# Side-chain substitutions in a minibinder against a SarA/Rot regulator

The surface covered by this binder was a mostly helical face of a SarA/Rot family transcriptional regulator from Staphylococcus aureus, with aromatic, aliphatic and charged side chains and a few adjoining loops.

Target: MNDLKSKSNIKLMKRVLTTYELRKYLKKYFCLTLDNYLVLAYLDVFKNDEGKYFMRDIISYIGIDQSRIVKSVKELSKKGYLNKCRDPHCKCQYKNVHK

Starting 94-residue minibinder: GEEDEEDEEEDEAFFWFMREFFRLMFRLFKRRNGGSPKVQKAFEKALRKLRAFEEEEDEDDGEDDALRLFRDFMKHVFREIEREEERERRRKRQ

Computed backbone of the complex, before any changes:
């Protein structure tokens, strides 16, 4: 019983270390940042029929600094994972990564 | 008990995260390399194993096994990318 705090802390530490390792593999093999991954994961989780996403919704849900999300969307667009909408009121248009 | 239920919910969420991370990486690989049959089979095998870990609910070893599976997969992907780059260098010399 006295070991419950230690076991919980070890489990948490292993999960945090696992997250750092996943970040390393993202960068090494795909040249993606964790911010890039969060945006891509958002597009997967909130996939819709129109394939259109608003920047404000992505920022609001992920909850990290706006400039980081904007930078990440720009990087992903340059890499071809999503296209920007030409309409000034639509900042993101998601392209399906798989047909 | 209640401790067991909270641990199971956290473990289910972590395995779900690992599975979704694997799925996204598989999509990115297919997009980049056109879906090598060997790598595609390795991804499908990894997803089956990850799903089996979730069903067994083995808290002691499941997370380490899932991370090890991911490491093994990333080694295979990296090896295939290097092989393709080497083939392209040989073709350019001809």
């Amino acid at each position: 019983m006295n070991d419950l705090k230690s076991k919980s802390n070890i489990k948490l530490m292993k999960r945090v270390l696992t997250t750092y390792e996943l970040r390393k593999y993202l960068k090494k093999y795909f040249c993606l940042t964790l911010d890039n991954y969060l945006v891509l994961a958002y597009l997967d989780v909130f996939k819709n029929d129109e394939g259109k996403y608003f920047m404000r919704d992505i920022i609001s849900y992920i909850g990290i600094d706006q400039s980081r999300i904007v930078k990440s969307v720009k990087e992903l667009s340059k890499k071809g994972y999503l296209n920007k909408c030409r309409d000034p009121h639509c900042k993101c248009q998601y392209k399906n990564v798989h047909k | 008990g209640e401790e067991d239920e909270e641990d199971e919910e956290e473990d289910e969420a972590f395995f779900w995260f690992m599975r979704e991370f694997f799925r996204l990486m598989f999509r990115l690989f297919k997009r980049r390399n056109g879906g090598s049959p060997k790598v595609q089979k390795a991804f499908e095998k990894a997803l089956r194993k990850l799903r089996a870990f979730e069903e067994e609910e083995d808290e002691d070893d499941g997370e380490d096994d899932a991370l090890r599976l991911f490491r093994d997969f990333m080694k295979h992907v990296f090896r295939e990318i290097e092989r393709e780059e080497e083939r392209e260098r040989r073709r350019k010399r001809q």

All structures here were modelled, and the binding effects were predicted from them, not measured. Each mutant was made from the current lead, initially the starting design, which could not be placed reliably on the target.

## Asp7→Asn, Leu24→Tyr, Glu63→Leu

In silico, Asp7→Asn, Leu24→Tyr and Glu63→Leu lowered affinity for the target. They removed negative charge from binder helices 1 and 3 and put a larger, aromatic side chain on helix 1. Neither design had a trustworthy binding mode, so contacts could not explain the drop.

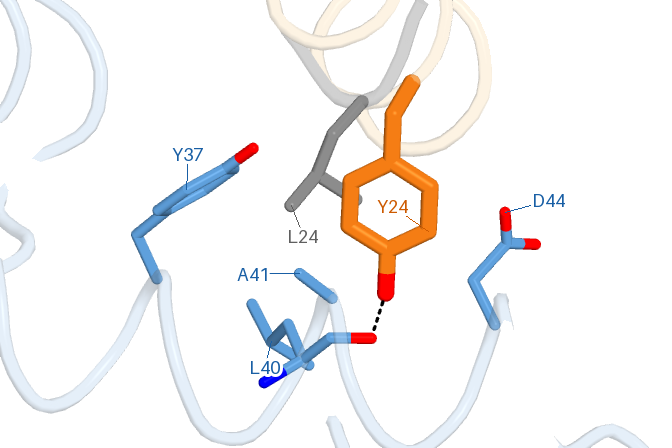
Leu24→Tyr with target Tyr37, Leu40, Ala41 and Asp44, showing the old side chain in gray, the new in orange and target residues in blue. Dashes in these pictures mark polar contacts in a single prediction; only those that persist from model to model count as bonds in the text.

## Met25→Leu, Leu28→Phe, Phe29→Ser

The predicted effect of Met25→Leu, Leu28→Phe and Phe29→Ser, judged against the current lead, was a reduction in binding. They reshaped a hydrophobic stretch of helix 1, but the binder's placement remained too uncertain to interpret. The starting design stayed.

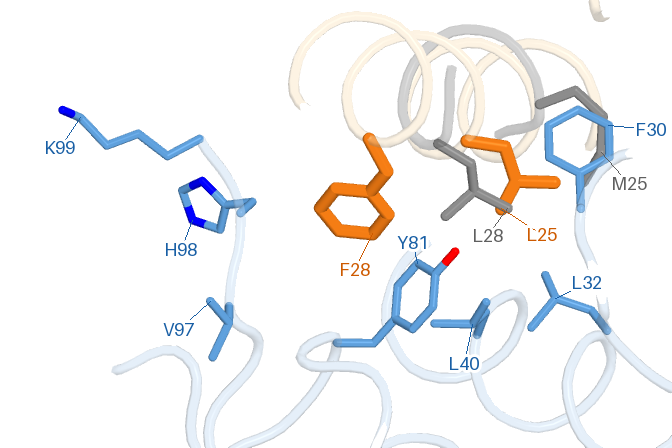
Leu28→Phe and Met25→Leu with target Phe30, Leu32, Leu40 and Tyr81.

## Glu20→Val, Phe21→Ala, Glu44→Arg

With Glu20→Val, Phe21→Ala and Glu44→Arg, computed affinity rose sharply, and a well-defined complex appeared. On helix 1, Val20 rested against target Ala41 and Val45, a nonpolar patch that plausibly suited valine better than a carboxylate. Ala21 just grazed target Tyr37, suggesting that phenylalanine had been too bulky there. Arg44, on helix 2, made no lasting contact. Their contributions could not be separated, and all three were carried forward.

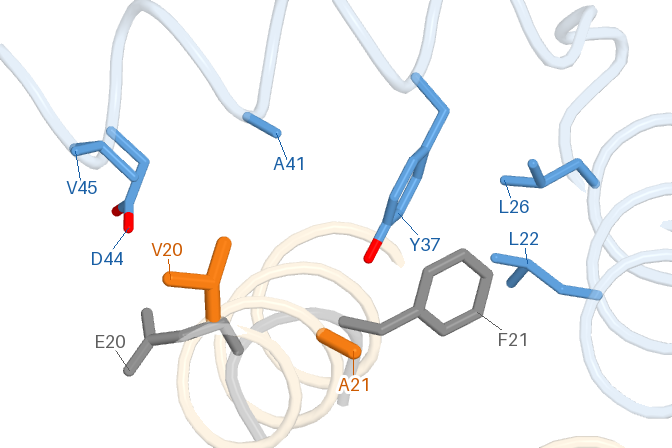
Glu20→Val and Phe21→Ala with target Tyr37, Ala41 and Val45.

## Asp11→Glu, Leu24→Tyr, Leu67→Phe

As a variant of the current lead, the mutant with Asp11→Glu, Leu24→Tyr and Leu67→Phe was predicted to be a far weaker binder, and it lost its defined placement. Binder Leu24 had nestled among target Tyr37, Leu40, Ala41 and Asp44, and Leu67 on helix 3 had met target Lys14 and Thr18. Binder Asp11 had no stable partner. An aromatic ring may have fitted poorly at either leucine site.

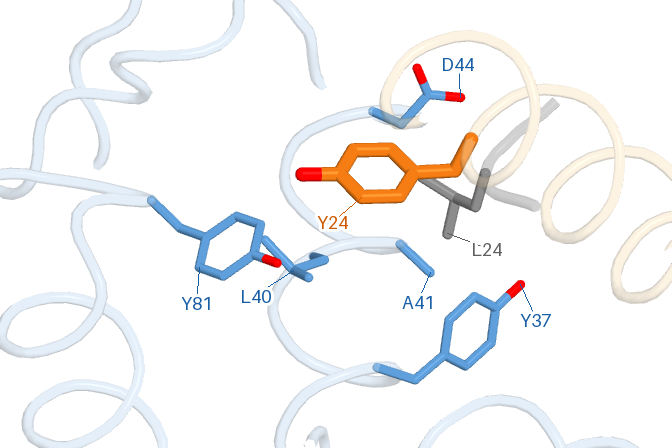
Leu24→Tyr with target Tyr37, Leu40, Asp44 and Tyr81.

## Asp11→Ser, Leu24→Val, Glu82→Asp

The Asp11→Ser, Leu24→Val and Glu82→Asp mutant, set against the current lead, was a stronger binder in the model and replaced it. The smaller Val24 still reached target Tyr37 and Leu40. On helix 3, Asp82 hydrogen-bonded to target Tyr29, which glutamate had only brushed, while binder Ser11 stayed unengaged. Binder Arg23 and Arg31 settled against target Asp44 and Gly80, respectively, although binder Arg27 lost its salt bridge to Asp44. Trimming position 24 may have let the helix seat better.

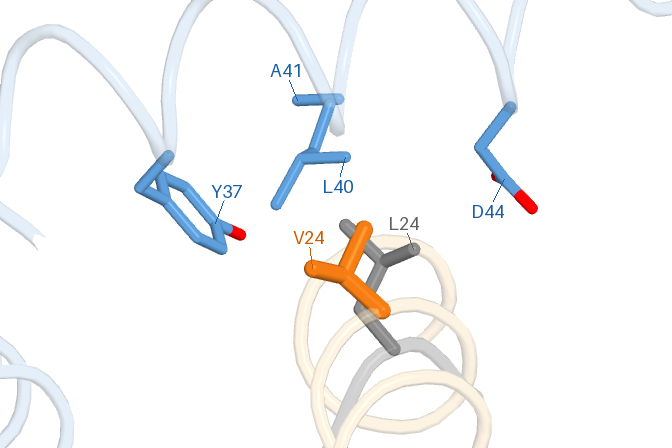
Leu24→Val with target Tyr37, Leu40, Ala41 and Asp44.

## Arg23→Asp, Arg32→His, Asp82→Glu

Where Arg23→Asp, Arg32→His and Asp82→Glu were made, predicted affinity slipped. Binder Arg23 had formed a salt bridge with target Asp44, and aspartate put two negative charges side by side, a likely penalty. Binder His32 still touched target Phe30 but lacked arginine's hydrogen bond to the target Tyr29 backbone. Binder Glu82 kept the hydrogen bond to Tyr29.

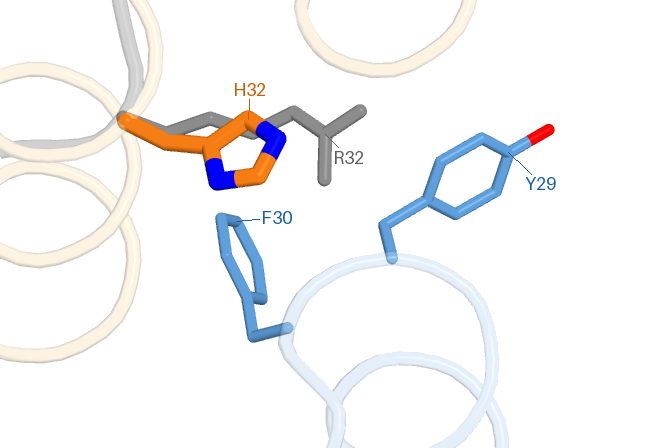
Arg32→His with target Tyr29 and Phe30.

## Glu10→Gln, Asp82→Phe

In silico, Glu10→Gln and Asp82→Phe left affinity about the same. Gln10 on helix 1 hydrogen-bonded to target Arg15, while binder Phe82 gave up the bond to target Tyr29 and found no replacement. Gain and loss may have cancelled, or both may have been small. Neither substitution was kept.

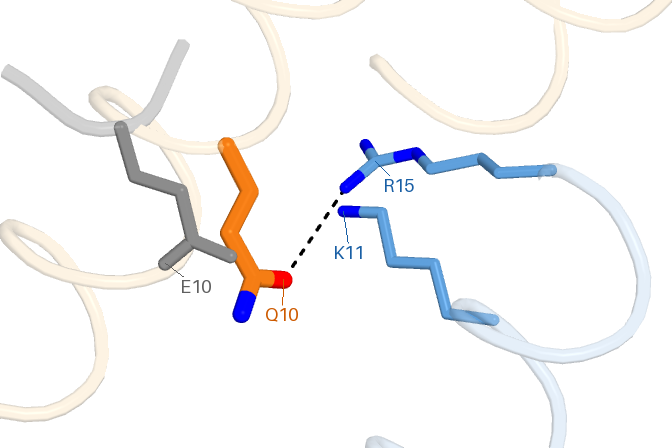
Glu10→Gln with target Lys11 and Arg15.

## Arg31→Gln, Phe70→Glu

The computed effect of Arg31→Gln and Phe70→Glu was weaker binding than the current lead's. Binder Gln31 stayed against target Tyr81 but no longer reached Gly80 or the Lys79 backbone. On helix 3, Phe70 had lain against target Tyr25, whereas glutamate merely skimmed target Thr18. That helix also lost salt bridges to target Arg15 and Glu21, so trading a ring for a charge may have unsettled it.

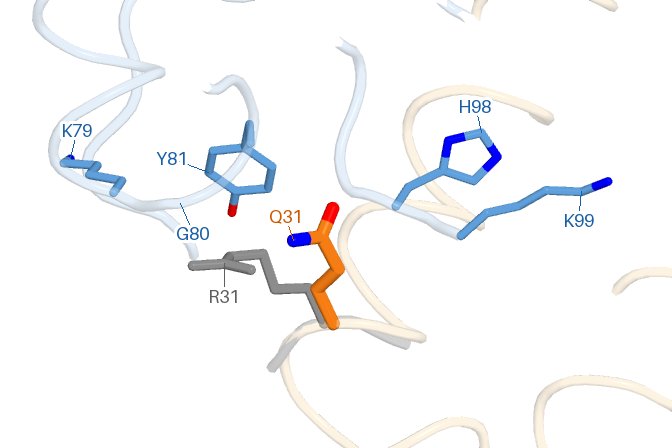
Arg31→Gln with target Lys79, Gly80 and Tyr81.

## Arg23→Lys, Ile81→Pro

With Arg23→Lys and Ile81→Pro, modelled affinity fell. Binder Lys23 touched target Asp44 without forming arginine's salt bridge, despite having the same charge. Binder Pro81 lost isoleucine's contacts with target Tyr29 and Phe30, and the neighboring Asp82 lost its hydrogen bond. Proline has no backbone NH to donate and may have distorted helix 3.

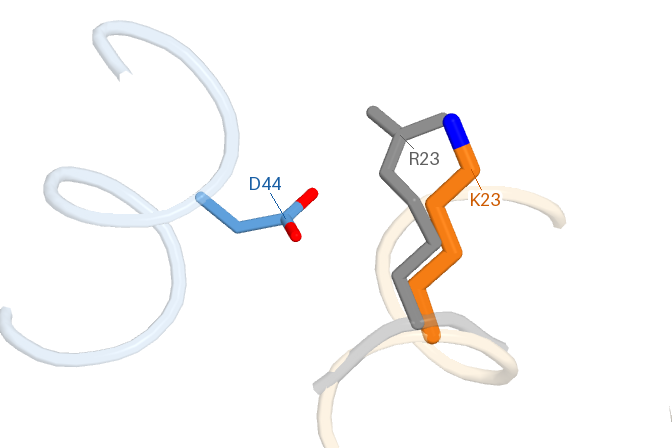
Arg23→Lys with target Asp44.

## Leu28→Ile, Phe70→Trp

As a variant of the current lead, the Leu28→Ile and Phe70→Trp mutant was predicted to bind about equally well. Binder Ile28 retained target Phe30, Leu32 and Tyr81 and added Leu40, while binder Trp70 retained target Tyr25 and added Leu22. Binder Asp82, however, lost its bond to target Tyr29. Both sites seemed to tolerate similar hydrophobic residues, but the extra contacts brought no net benefit and the lead was unchanged.

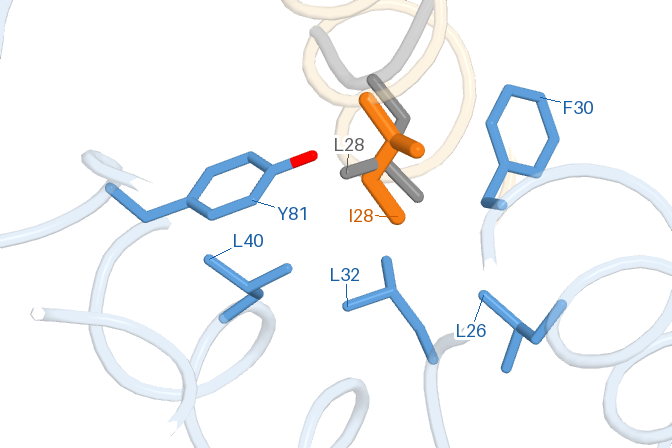
Leu28→Ile with target Phe30, Leu32, Leu40 and Tyr81.

## Met25→Leu, Arg32→Lys, Asp60→Glu

The Met25→Leu, Arg32→Lys and Asp60→Glu mutant, set against the current lead, was a weaker binder by prediction. The binder's flexible Met25 had spanned target Leu22, Leu26 and Phe30, but branched leucine reached only Leu22. Binder Lys32 lost the hydrogen bond to the target Tyr29 backbone, and Glu60 on helix 3 lost the salt bridges to target Lys7 and Lys11. Each swap looked conservative, yet each shed an interaction.

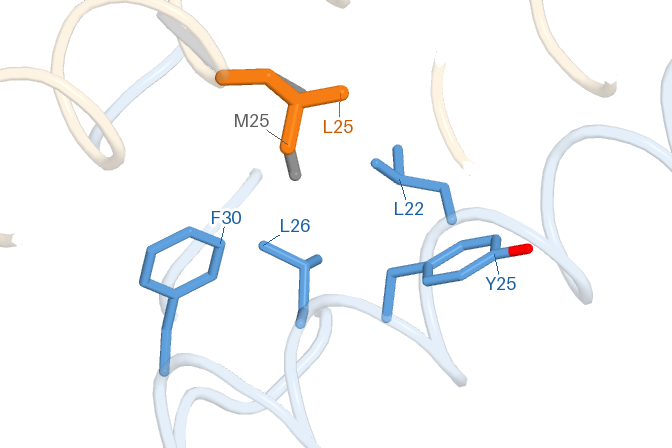
Met25→Leu with target Leu22, Tyr25, Leu26 and Phe30.

## Arg31→Asn, Asp60→Phe

Where Arg31→Asn and Asp60→Phe were made, expected affinity was roughly preserved. Binder Asn31 lost the bond to the target Lys79 backbone but lay against target Tyr81 and Val97. Binder Phe60 exchanged salt bridges for packing along target Lys7, Ile10 and Lys11. Lysine has a long nonpolar stem, so this packing may have compensated. The current lead stayed.

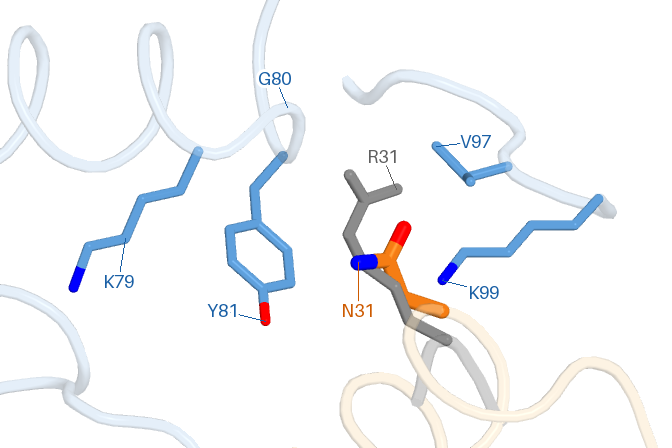
Arg31→Asn with target Lys79, Tyr81 and Val97.

## Phe14→Tyr, Phe78→Gly

In silico, Phe14→Tyr and Phe78→Gly raised affinity, and both were carried forward. Tyr14 on helix 1 remained against target Arg15 and added packing and a hydrogen bond with target Thr18, a polar partner suited to its hydroxyl. On helix 3, Gly78 surrendered most of the ring's contact with target Tyr25 and Tyr29, but binder Met25 and Met74, respectively, picked those residues up. The gain could have come from the new bond, the repacking or both.

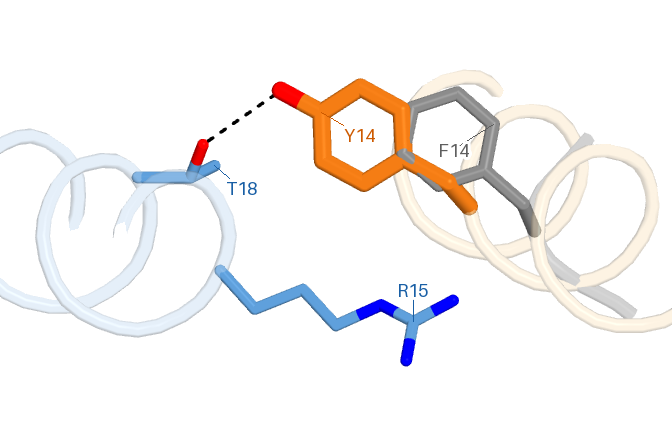
Phe14→Tyr with target Arg15 and Thr18.

## Ser11→Glu, Met25→Gln, Arg27→Asn

The predicted effect of Ser11→Glu, Met25→Gln and Arg27→Asn, judged against the current lead, was reduced binding. Binder Gln25 hydrogen-bonded to target Tyr25 but left Leu22, Leu26 and Phe30, a greasy target patch probably ill suited to an amide. Binder Asn27 lost the salt bridge to target Asp44, and Glu11 found no steady partner. The whole binder shifted, and its Tyr14 came away from target Thr18.

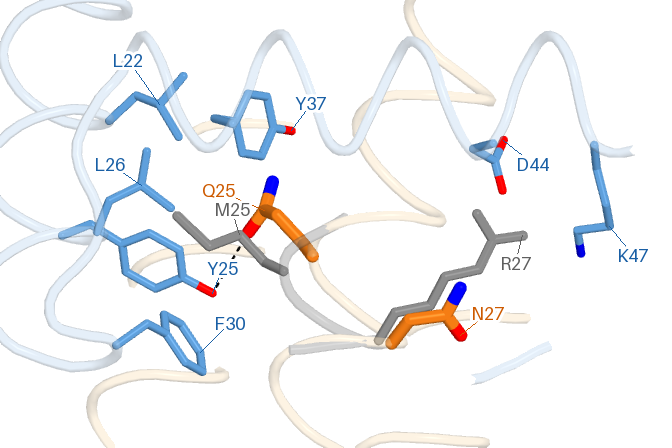
Met25→Gln and Arg27→Asn with target Leu22, Tyr25, Phe30 and Asp44.

## Asp7→Trp, Val24→Trp

With Asp7→Trp and Val24→Trp, computed affinity fell. Both tryptophans made new hydrogen bonds, Trp7 to target Ser8 and Trp24 to the target Leu40 backbone. However, binder Val20, Arg23 and Met25 lost their packing against target Val45, Asp44 and Tyr25, respectively. Bulk at position 24 may have propped helix 1 away, consistent with the earlier tyrosine and valine mutants.

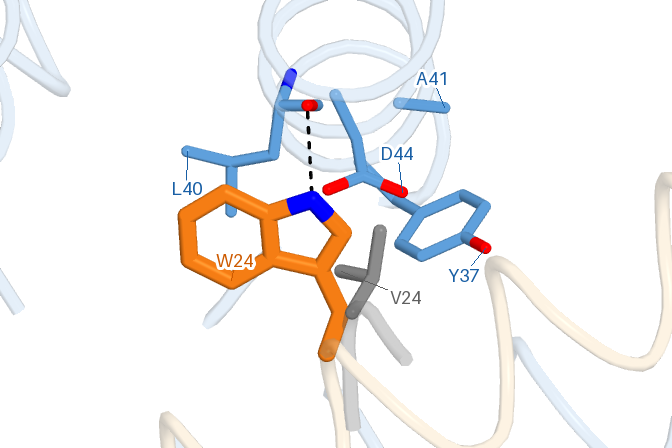
Val24→Trp with target Tyr37, Leu40, Ala41 and Asp44.

## Glu10→Asp, Arg87→Glu

As a variant of the current lead, the Glu10→Asp and Arg87→Glu mutant was predicted to be about as effective a binder, and it was not adopted. Binder Asp10 preserved the backbone hydrogen bond with target Arg15. Position 87 on helix 3 had no persistent target contact with either charge, which probably explained its tolerance.

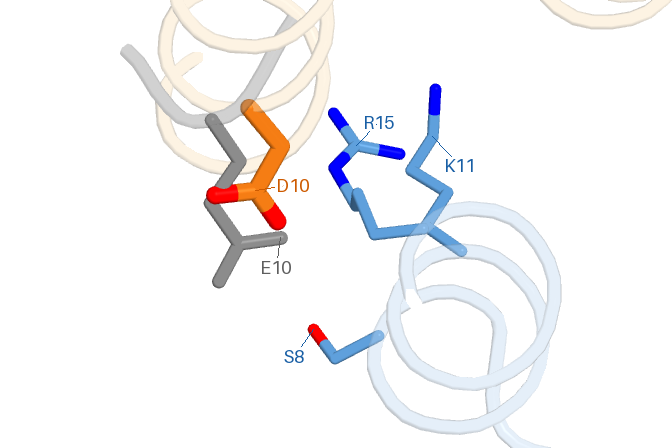
Glu10→Asp with target Ser8, Lys11 and Arg15.

## The final design and what the target favored

The best design was the lead established by Phe14→Tyr and Phe78→Gly, which also carried Asp11→Ser, Glu20→Val, Phe21→Ala, Leu24→Val, Glu44→Arg and Glu82→Asp. It had a confidently modelled interface and was predicted to bind far better than the start.

Final sequence: GEEDEEDEEESEAYFWFMRVAFRVMFRLFKRRNGGSPKVQKAFRKALRKLRAFEEEEDEDDGEDDALRLFRDFMKHVGREIDREEERERRRKRQ

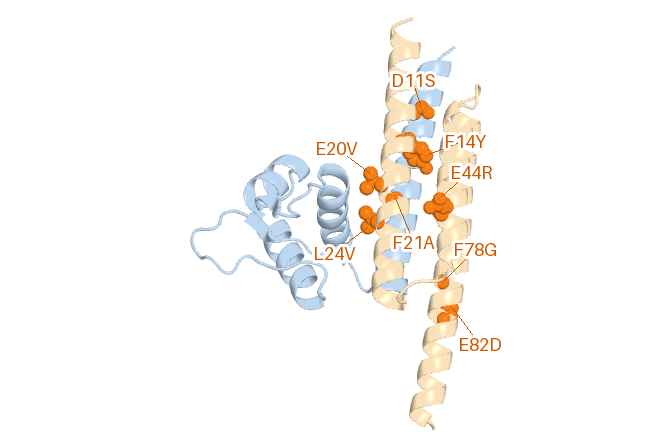
The final complex, with the target in pale blue, the binder in pale orange and side chains that differ from the start as orange spheres.

Substitutions always came in groups, so preferences at single positions remained inferences. On binder helix 1, the predictions favored small nonpolar residues at 20, 21 and 24, facing target Tyr37, Leu40, Ala41 and Val45. Beside them, they favored methionine at 25 and leucine or isoleucine at 28 for the hydrophobic patch around target Phe30. Polar anchoring came from binder Tyr14 at target Thr18, binder Arg23 and Arg27 at target Asp44, and binder Arg32 at the target Tyr29 backbone.

On helix 3, the predictions favored an aromatic residue at 70, with Met74 and Ile81, to cover target Tyr25, Tyr29 and Phe30. Acidic binder residues at 59, 63 and 64 paired with target Lys11 and Lys14, and binder Arg71 with target Glu21.

The changes to avoid, going by the mutants predicted to bind more weakly, were aromatic bulk at binder position 24, acids at 23 or 70, proline within helix 3, and even conservative replacements of Arg23, Met25 or Arg32.